Biochemist: The target is a six-bladed beta-propeller from Desulfurobacteriaceae: MRSFLLLIFTLLAIFKADARAGEIEGNWKFPSDIAVSNGKLYVVDGLNNRIAVYDLYGDHLTDIKSDSPFGIFVHDGVLYVVSQKGKLTIMDETGNVEESLNLRGRPIDVVKLGGKLFITNGKRQTIDIYDLSGNLIKSIGGKGTAPGNFVGVFLESSSKDTLFVVDSVNARIQEFDKNGSFIRSFGKFGIEEGNLFRPKGVAYCGNGKLVVSDAITGSVQLFNIYGGFEDVIAEGLHYPTAVACYKGEVFVLEPLKNRVLTFKVQGVK

The starting nanobody, numbered sequentially along its chain, is: QLQLVESGGGLVQAGGSMRLSCAASRNFLVELFGWHRQAPGKQRELVAKIEDGVPNFADSVKGRFTISRDNTKNTVYLQMNSLKVEDTAVYYCAAVDRLTLRQYWGQGTQVTVSS

Structure prediction before any mutation:
Amino acid sequence: MRSFLLLIFTLLAIFKADARAGEIEGNWKFPSDIAVSNGKLYVVDGLNNRIAVYDLYGDHLTDIKSDSPFGIFVHDGVLYVVSQKGKLTIMDETGNVEESLNLRGRPIDVVKLGGKLFITNGKRQTIDIYDLSGNLIKSIGGKGTAPGNFVGVFLESSSKDTLFVVDSVNARIQEFDKNGSFIRSFGKFGIEEGNLFRPKGVAYCGNGKLVVSDAITGSVQLFNIYGGFEDVIAEGLHYPTAVACYKGEVFVLEPLKNRVLTFKVQGVK
Amino acid sequence: QLQLVESGGGLVQAGGSMRLSCAASRNFLVELFGWHRQAPGKQRELVAKIEDGVPNFADSVKGRFTISRDNTKNTVYLQMNSLKVEDTAVYYCAAVDRLTLRQYWGQGTQVTVSS
């Protein structure tokens, strides 16, 4: 009985180990964001005025023309693309534009949540909330270190219920509800496991799991949605930024190396 | 390319104060400054950073250390107050170059806190 339990414990520990699964390369120019949807990788290659599209075996499928794209969200075959020039473009998977909307300030990223568009604005250090017709409902945040304020607001992700936002200079992730109300934040300043120095990417990966990249420590870490540290997915990466999850794998953009790395991670969807 | 010149350090009694300085070469734009330290037989640890005028501190020094930056001189200062024997370490300045995003390190300066 005692030796049998020890063997089970050892085998479970081995099966929980995260491992690098692959790599997708491209000829990009400092890409800013990625999305993974329906077996496709979308890479925002904004300095080349395109979204480069790959299958998950690394084969380049097509390019979608887009004027200086920076952030992307893909849901149900619809692409939501923001430009720092103050535009949102809504298009199908072939790049046919269905809607183009003007945005305030300097948009960085976009998420559709609760029938609204949540757009991080680098100039104002806000999250700007629009309806689907492009009307500004409200702005939340502003520059600062207090809860709900930002310095270096950047990439975002959501569960079906809440929004997670990178607050890069403040070395934290902040969570908001569908109405824009602050819920909590997490991130203890440091370079040790579980700590953040300069986070750049966040992904909600199902099952109450969050993935956070840190561009200076070169780490990608797994947290629960309450900010509890769970695992180191990767370390020693070169300026990792955008992250995404798809079918048990974590995708990590390394814009200085023109590649997306993939890792099999237990407990993510 | 980016050169960091540290000054300050030395011997101080517990409860005392010390100020470290770090100047980056004048031809580079610095994205952020950090201070790290390494005690004998220990791994290097982050002490503080300053970016866009916003300081962050490790818990071990919060409330005792302050950090400031003079953008006109590309210089960062670490003011260390209420020093403890545990603060004894080699202190390293680090900087991230805004253009290349590479991290550069100074040579380090010894801080010794005697009881």

Structural biologist: All the structures and binding effects we discuss are predicted by computation, not measured in a laboratory.

Biochemist: How would you describe the impact of Asp52Trp on binding?

Structural biologist: Negative, the prediction says. Asp52, in the binder's CDR2 loop, only grazes the target's Val151 and Val169. Tryptophan packs against both and reaches target Gly152, so the contacts alone don't explain the loss. The starting design remains the parent, the one we compare against.

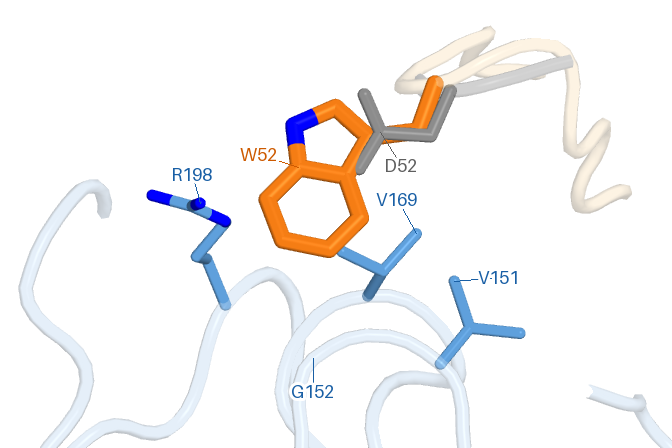
Asp52Trp is shown with the old side chain in gray, the new one in orange, and target Val151, Gly152, Val169 and Arg198 in blue. Each close-up shows one of several predicted models, with close polar atoms joined by dashes; the text counts only contacts that most of the models share.

Biochemist: Quick check on Phe57Asn: gain, loss, or wash?

Structural biologist: A large predicted loss. Phe57 in CDR2 just brushes target Phe189, yet with asparagine the binder can't be placed reliably. The aromatic ring may support the nanobody's own structure in a way a small polar group cannot.

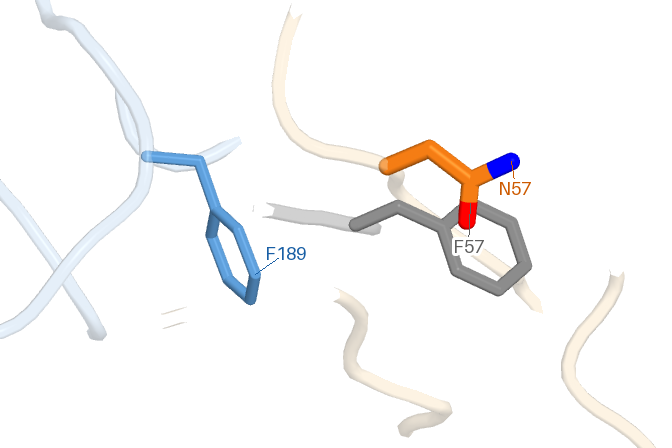
The binder's Phe57Asn swap is shown beside target Phe189.

Biochemist: Weaker or stronger: the binder with Glu51Gln?

Structural biologist: Far weaker, as modelled. Glu51 in CDR2 rests against target Val169 and Arg198 and forms a salt bridge with the arginine. Glutamine leaves no trustworthy binding pose. It has nearly the same shape but is neutral, which suggests that the negative charge matters.

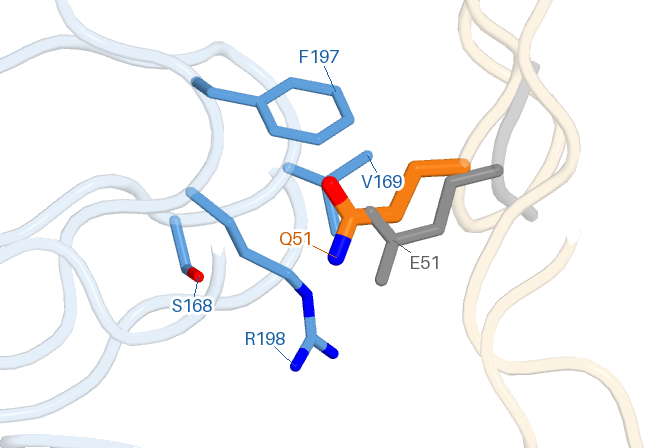
Glu51Gln is laid onto the parent's pose, near target Ser168, Val169, Phe197 and Arg198.

Biochemist: Is the Glu51Val version a better binder than the parent?

Structural biologist: No, it's predicted to be much poorer, again without a convincing pose. Valine might seem a suitable neighbor for target Val169, but it is short and cannot pair with the charge on target Arg198. Glu51 stays.

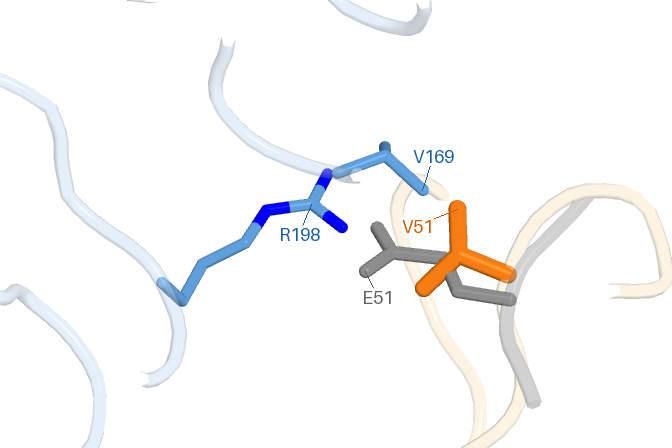
Glu51Val is shown with target Val169 and Arg198.

Biochemist: What is the impact of Pro55Gly?

Structural biologist: Positive, by the prediction, so this variant becomes the parent. Neither residue at this CDR2 position keeps a steady contact with the target, but Gln103 in CDR3 gains a hydrogen bond to the backbone of target Ile216. Proline restricts backbone angles while glycine frees them, so the binder may settle more comfortably, though that is an inference.

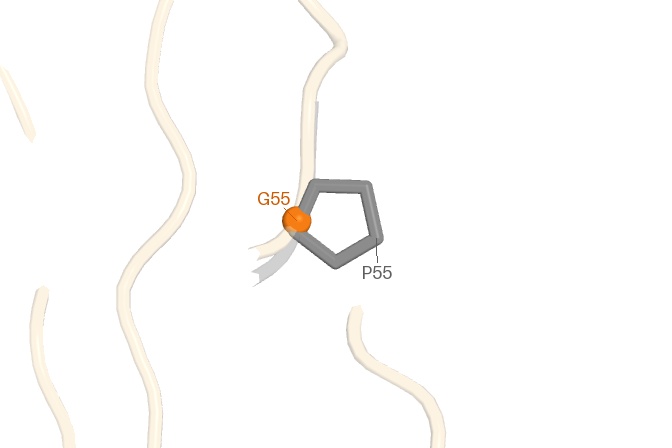
Pro55Gly is shown with no target residue close enough to draw.

Biochemist: Gain, loss, or wash for Lys49Leu?

Structural biologist: A heavy loss in the model. Lys49 in CDR2 lies against target Phe189 and Phe197 and donates hydrogen bonds to the backbone of target Val169 and Phe197. With leucine, no dependable pose emerges. Leucine offers hydrocarbon but lacks lysine's reach and amino group, which probably anchor this part of the interface.

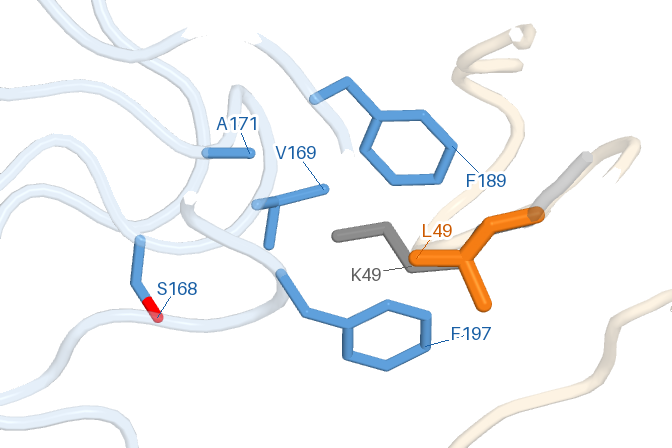
Lys49Leu is laid onto the parent's pose, among target Ser168, Val169, Ala171, Phe189 and Phe197.

Biochemist: Is the binder weaker or stronger with Ala58Val?

Structural biologist: Stronger, as computed. Ala58 in CDR2 hardly reaches target Phe189, whereas valine packs against it. The extra methyl groups plausibly cover more of that nonpolar side chain. Val58 joins Gly55 in the parent.

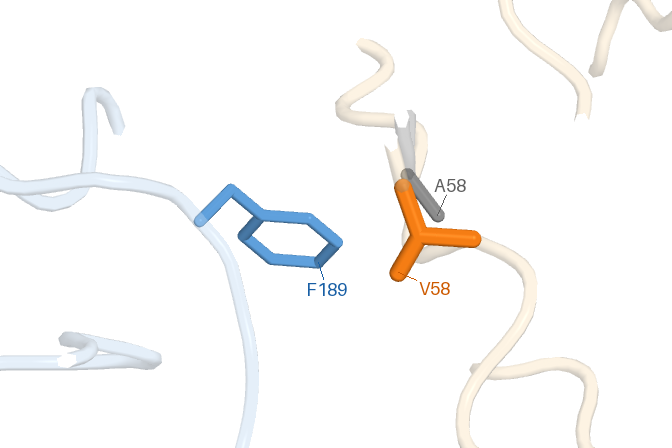
Ala58Val is shown next to target Phe189.

Biochemist: Does Lys49Ser make a better binder than this parent?

Structural biologist: No, a far poorer one is expected. Serine still contacts target Phe189 and Phe197, but the hydrogen bonds to the target backbone disappear, probably because its hydroxyl cannot reach. In CDR3, Val96 also loses its packing against target Ile216, and Gln103 loses its hydrogen bond there.

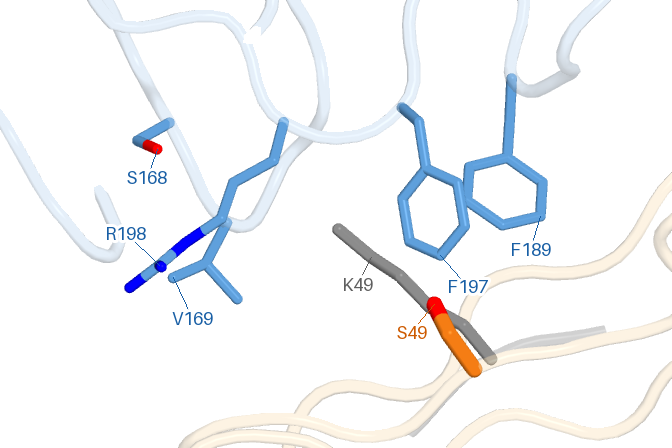
Lys49Ser is shown with target Ser168, Val169, Phe189, Phe197 and Arg198.

Biochemist: How would you describe the effect of Phe57Tyr?

Structural biologist: Negligible in the prediction, so the parent keeps Phe57. Tyrosine skims target Phe189 as phenylalanine does. The pose shifts and binder Trp105 meets target Leu6, with no net benefit. Set beside the asparagine variant, this suggests that the ring matters and an added hydroxyl is tolerated.

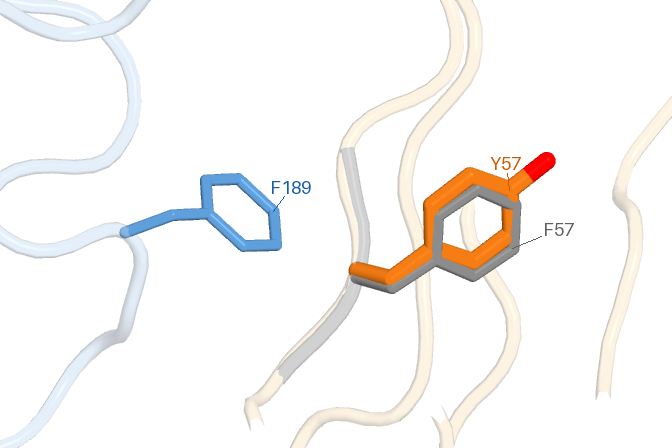
Phe57Tyr is shown beside target Phe189.

Biochemist: Quick check on Glu31Leu: gain, loss, or wash?

Structural biologist: A predicted gain. Glu31 in CDR1 packs against target Arg198 and forms a salt bridge with it, while leucine makes only glancing contact. Meanwhile, binder Asp52 gains a salt bridge with target Lys143 and packing against target Val151. Those contacts may outweigh the lost pairing, especially as the arginine already has binder Glu51 for a partner. Leu31 is carried forward.

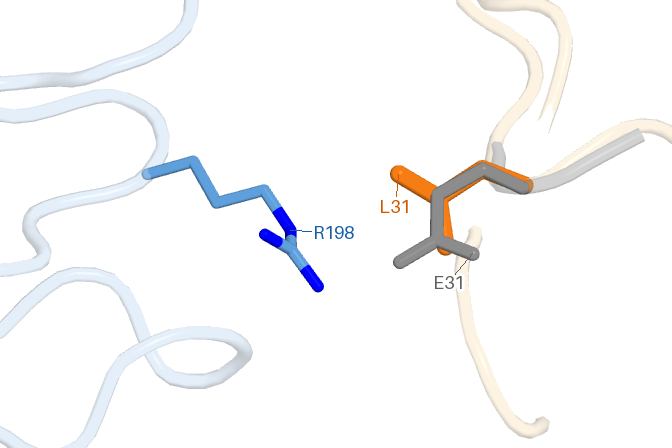
Glu31Leu is shown with target Arg198.

Biochemist: Weaker or stronger with Asp97Ser?

Structural biologist: Weaker, according to the model, so Asp97 stays. Neither side chain at this CDR3 position has a lasting contact with the target, so the interface offers no explanation. Aspartate might help hold the loop's shape.

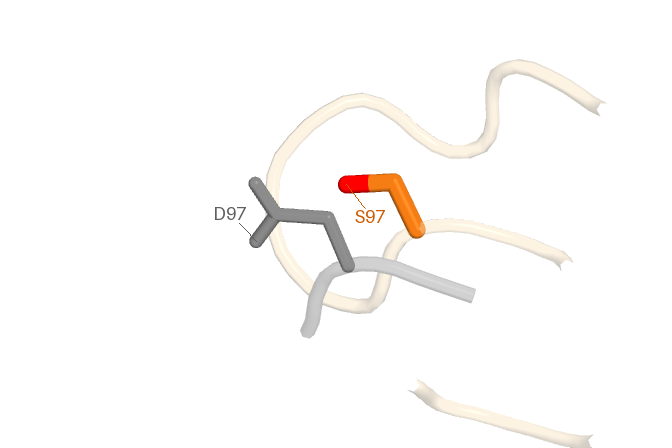
Asp97Ser is shown with no target residue near enough to include.

Biochemist: Is the Asn56Ser variant a better binder than the parent?

Structural biologist: No, they're predicted to be on par. Asn56 in CDR2 packs against target Phe189 and hydrogen-bonds to the backbone of target Val169. Serine keeps the packing but drops the bond, while binder Leu31 gains packing against target Arg198. Either the bond contributes little or the new contact offsets it. The parent retains Asn56.

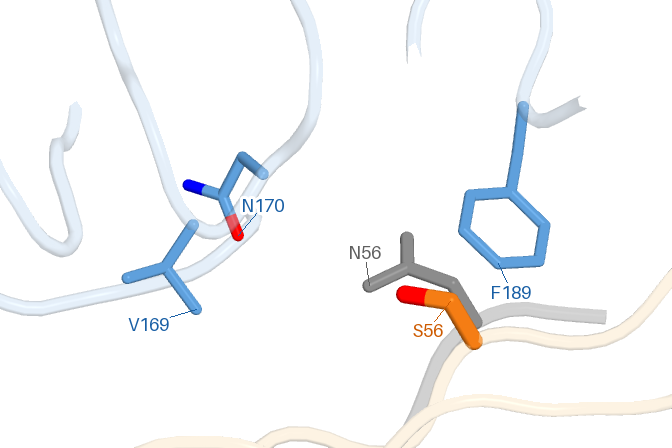
Asn56Ser is shown with target Val169, Asn170 and Phe189.

Biochemist: What impact does Val54Leu have on binding?

Structural biologist: A strongly negative one, as computed. Val54 in CDR2 nestles against target Thr145, Val151 and Val169, and with leucine the binder's placement becomes uncertain. Both are hydrophobic, so shape is the likely issue: leucine is longer and branches farther from the backbone, which may crowd the site.

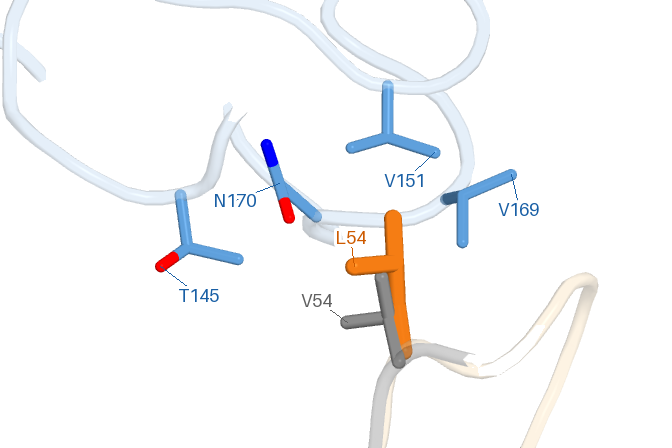
Val54Leu is laid onto the parent's pose, near target Thr145, Val151, Val169 and Asn170.

Biochemist: And Glu51Val on the current parent: gain, loss, or wash?

Structural biologist: Again a large predicted loss. The parent's Glu51 still contacts target Val169 and pairs with target Arg198, and valine again gives no reliable pose. The swaps adopted in between don't appear to relieve the need for that charge.

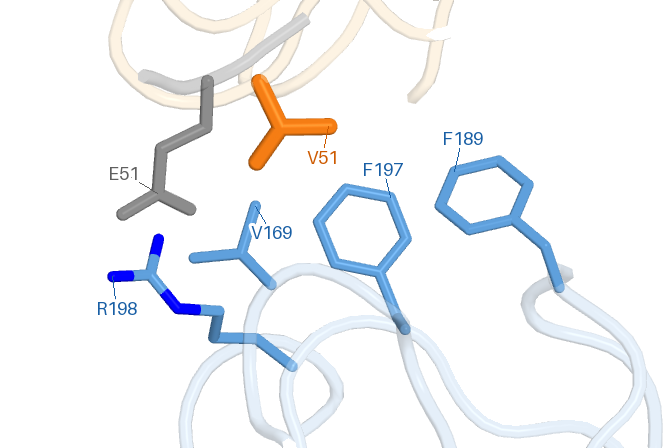
Glu51Val is shown with target Val169, Phe189, Phe197 and Arg198.

Biochemist: Weaker or stronger: the binder with Leu101Tyr?

Structural biologist: Neither, in the model. Both side chains at this CDR3 position lie against target Tyr239 and Leu256, although with tyrosine, binder Gln103 loses its hydrogen bond to target Ile216. The patch seems to accept either an aliphatic or an aromatic group. Leu101 stays.

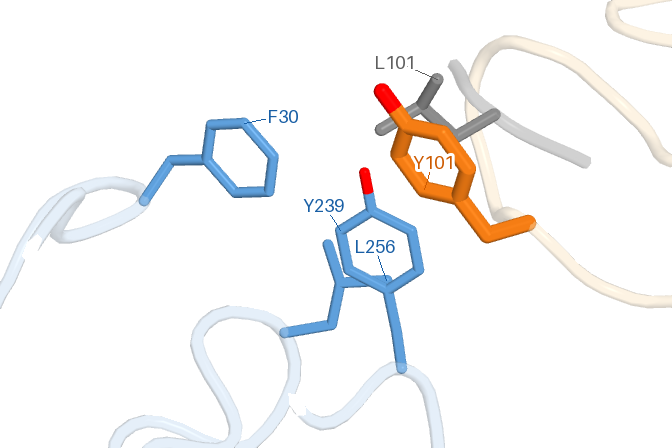
Leu101Tyr is shown with target Phe30, Tyr239 and Leu256.

Biochemist: Does the Lys49Thr version bind better than the parent?

Structural biologist: No, it's expected to bind far more poorly. Threonine keeps contact with target Phe189 and Phe197 but loses lysine's hydrogen bonds to the target backbone. Binder Val96 and Gln103 lose their hold on target Ile216, and new packing between binder Leu31 and target Arg198 doesn't compensate. As with serine, a short polar side chain seems unable to stand in for lysine.

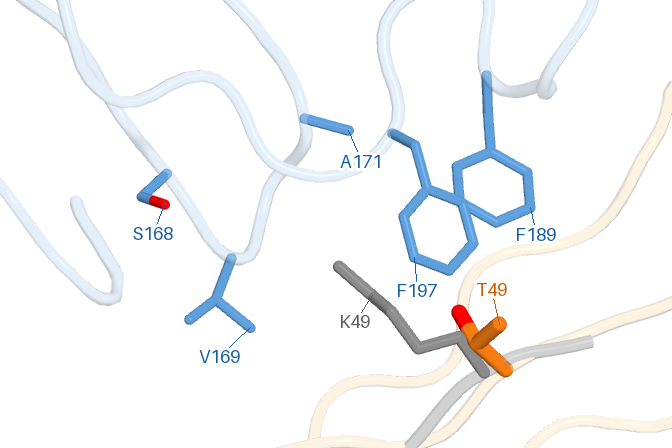
Lys49Thr is shown among target Ser168, Val169, Ala171, Phe189 and Phe197.

Biochemist: How would you describe the impact of Gln103Met?

Structural biologist: Negligible, as predicted, so the parent is unchanged. Methionine lacks glutamine's amide, and the hydrogen bond to the backbone of target Ile216 gives way to a faint contact. Together with Leu101Tyr, this suggests that the bond is dispensable.

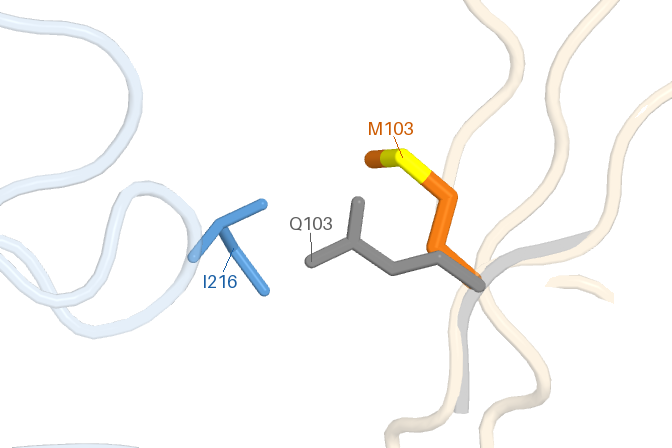
Gln103Met is shown beside target Ile216.

Biochemist: Which design comes out best overall?

Structural biologist: The Glu31Leu/Pro55Gly/Ala58Val variant. It is predicted to bind far better than the starting nanobody, and its interface is modelled with confidence. Its sequence is: QLQLVESGGGLVQAGGSMRLSCAASRNFLVLLFGWHRQAPGKQRELVAKIEDGVGNFVDSVKGRFTISRDNTKNTVYLQMNSLKVEDTAVYYCAAVDRLTLRQYWGQGTQVTVSS

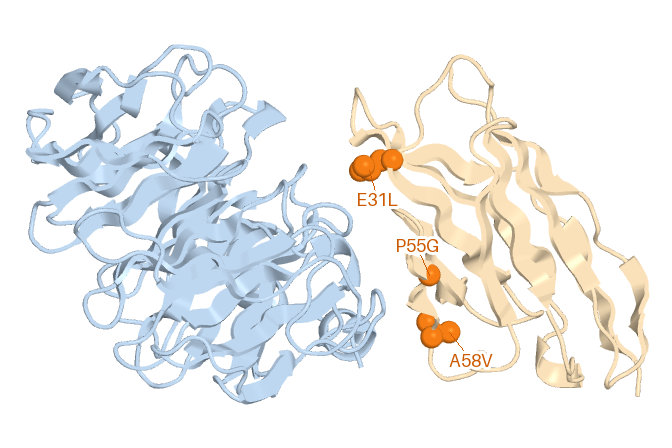
The whole final complex shows the target in pale blue and the binder in pale orange, with side chains that differ from the start as orange spheres.

Biochemist: So what does this target want from a binder?

Structural biologist: The predictions favor an interface centered on CDR2. They call for lysine at binder position 49, reaching the backbone of target Val169 and Phe197, glutamate at 51 to pair with target Arg198, and a compact valine at 54. They prefer valine to alanine at 58, against target Phe189, and aspartate to tryptophan at 52, which pairs with target Lys143 in the best design. Where direct contact is light or absent, they favor the binder's Leu31, Gly55, Asp97 and an aromatic ring at 57.

Around that core, binder Leu46 covers target Phe189, Gly190, Ile191 and Phe197. Binder Leu32 meets target Phe197, Val96 meets target Ile216, and Asp59 pairs with target Lys188, though no swap tests these residues. The binder tolerates serine at 56, tyrosine at 101 or methionine at 103, without predicted gain.

The predictions argue most strongly against shortening the binder's Lys49 or making it nonpolar, neutralizing Glu51, enlarging Val54 to leucine, and replacing the ring at 57 with a small polar group.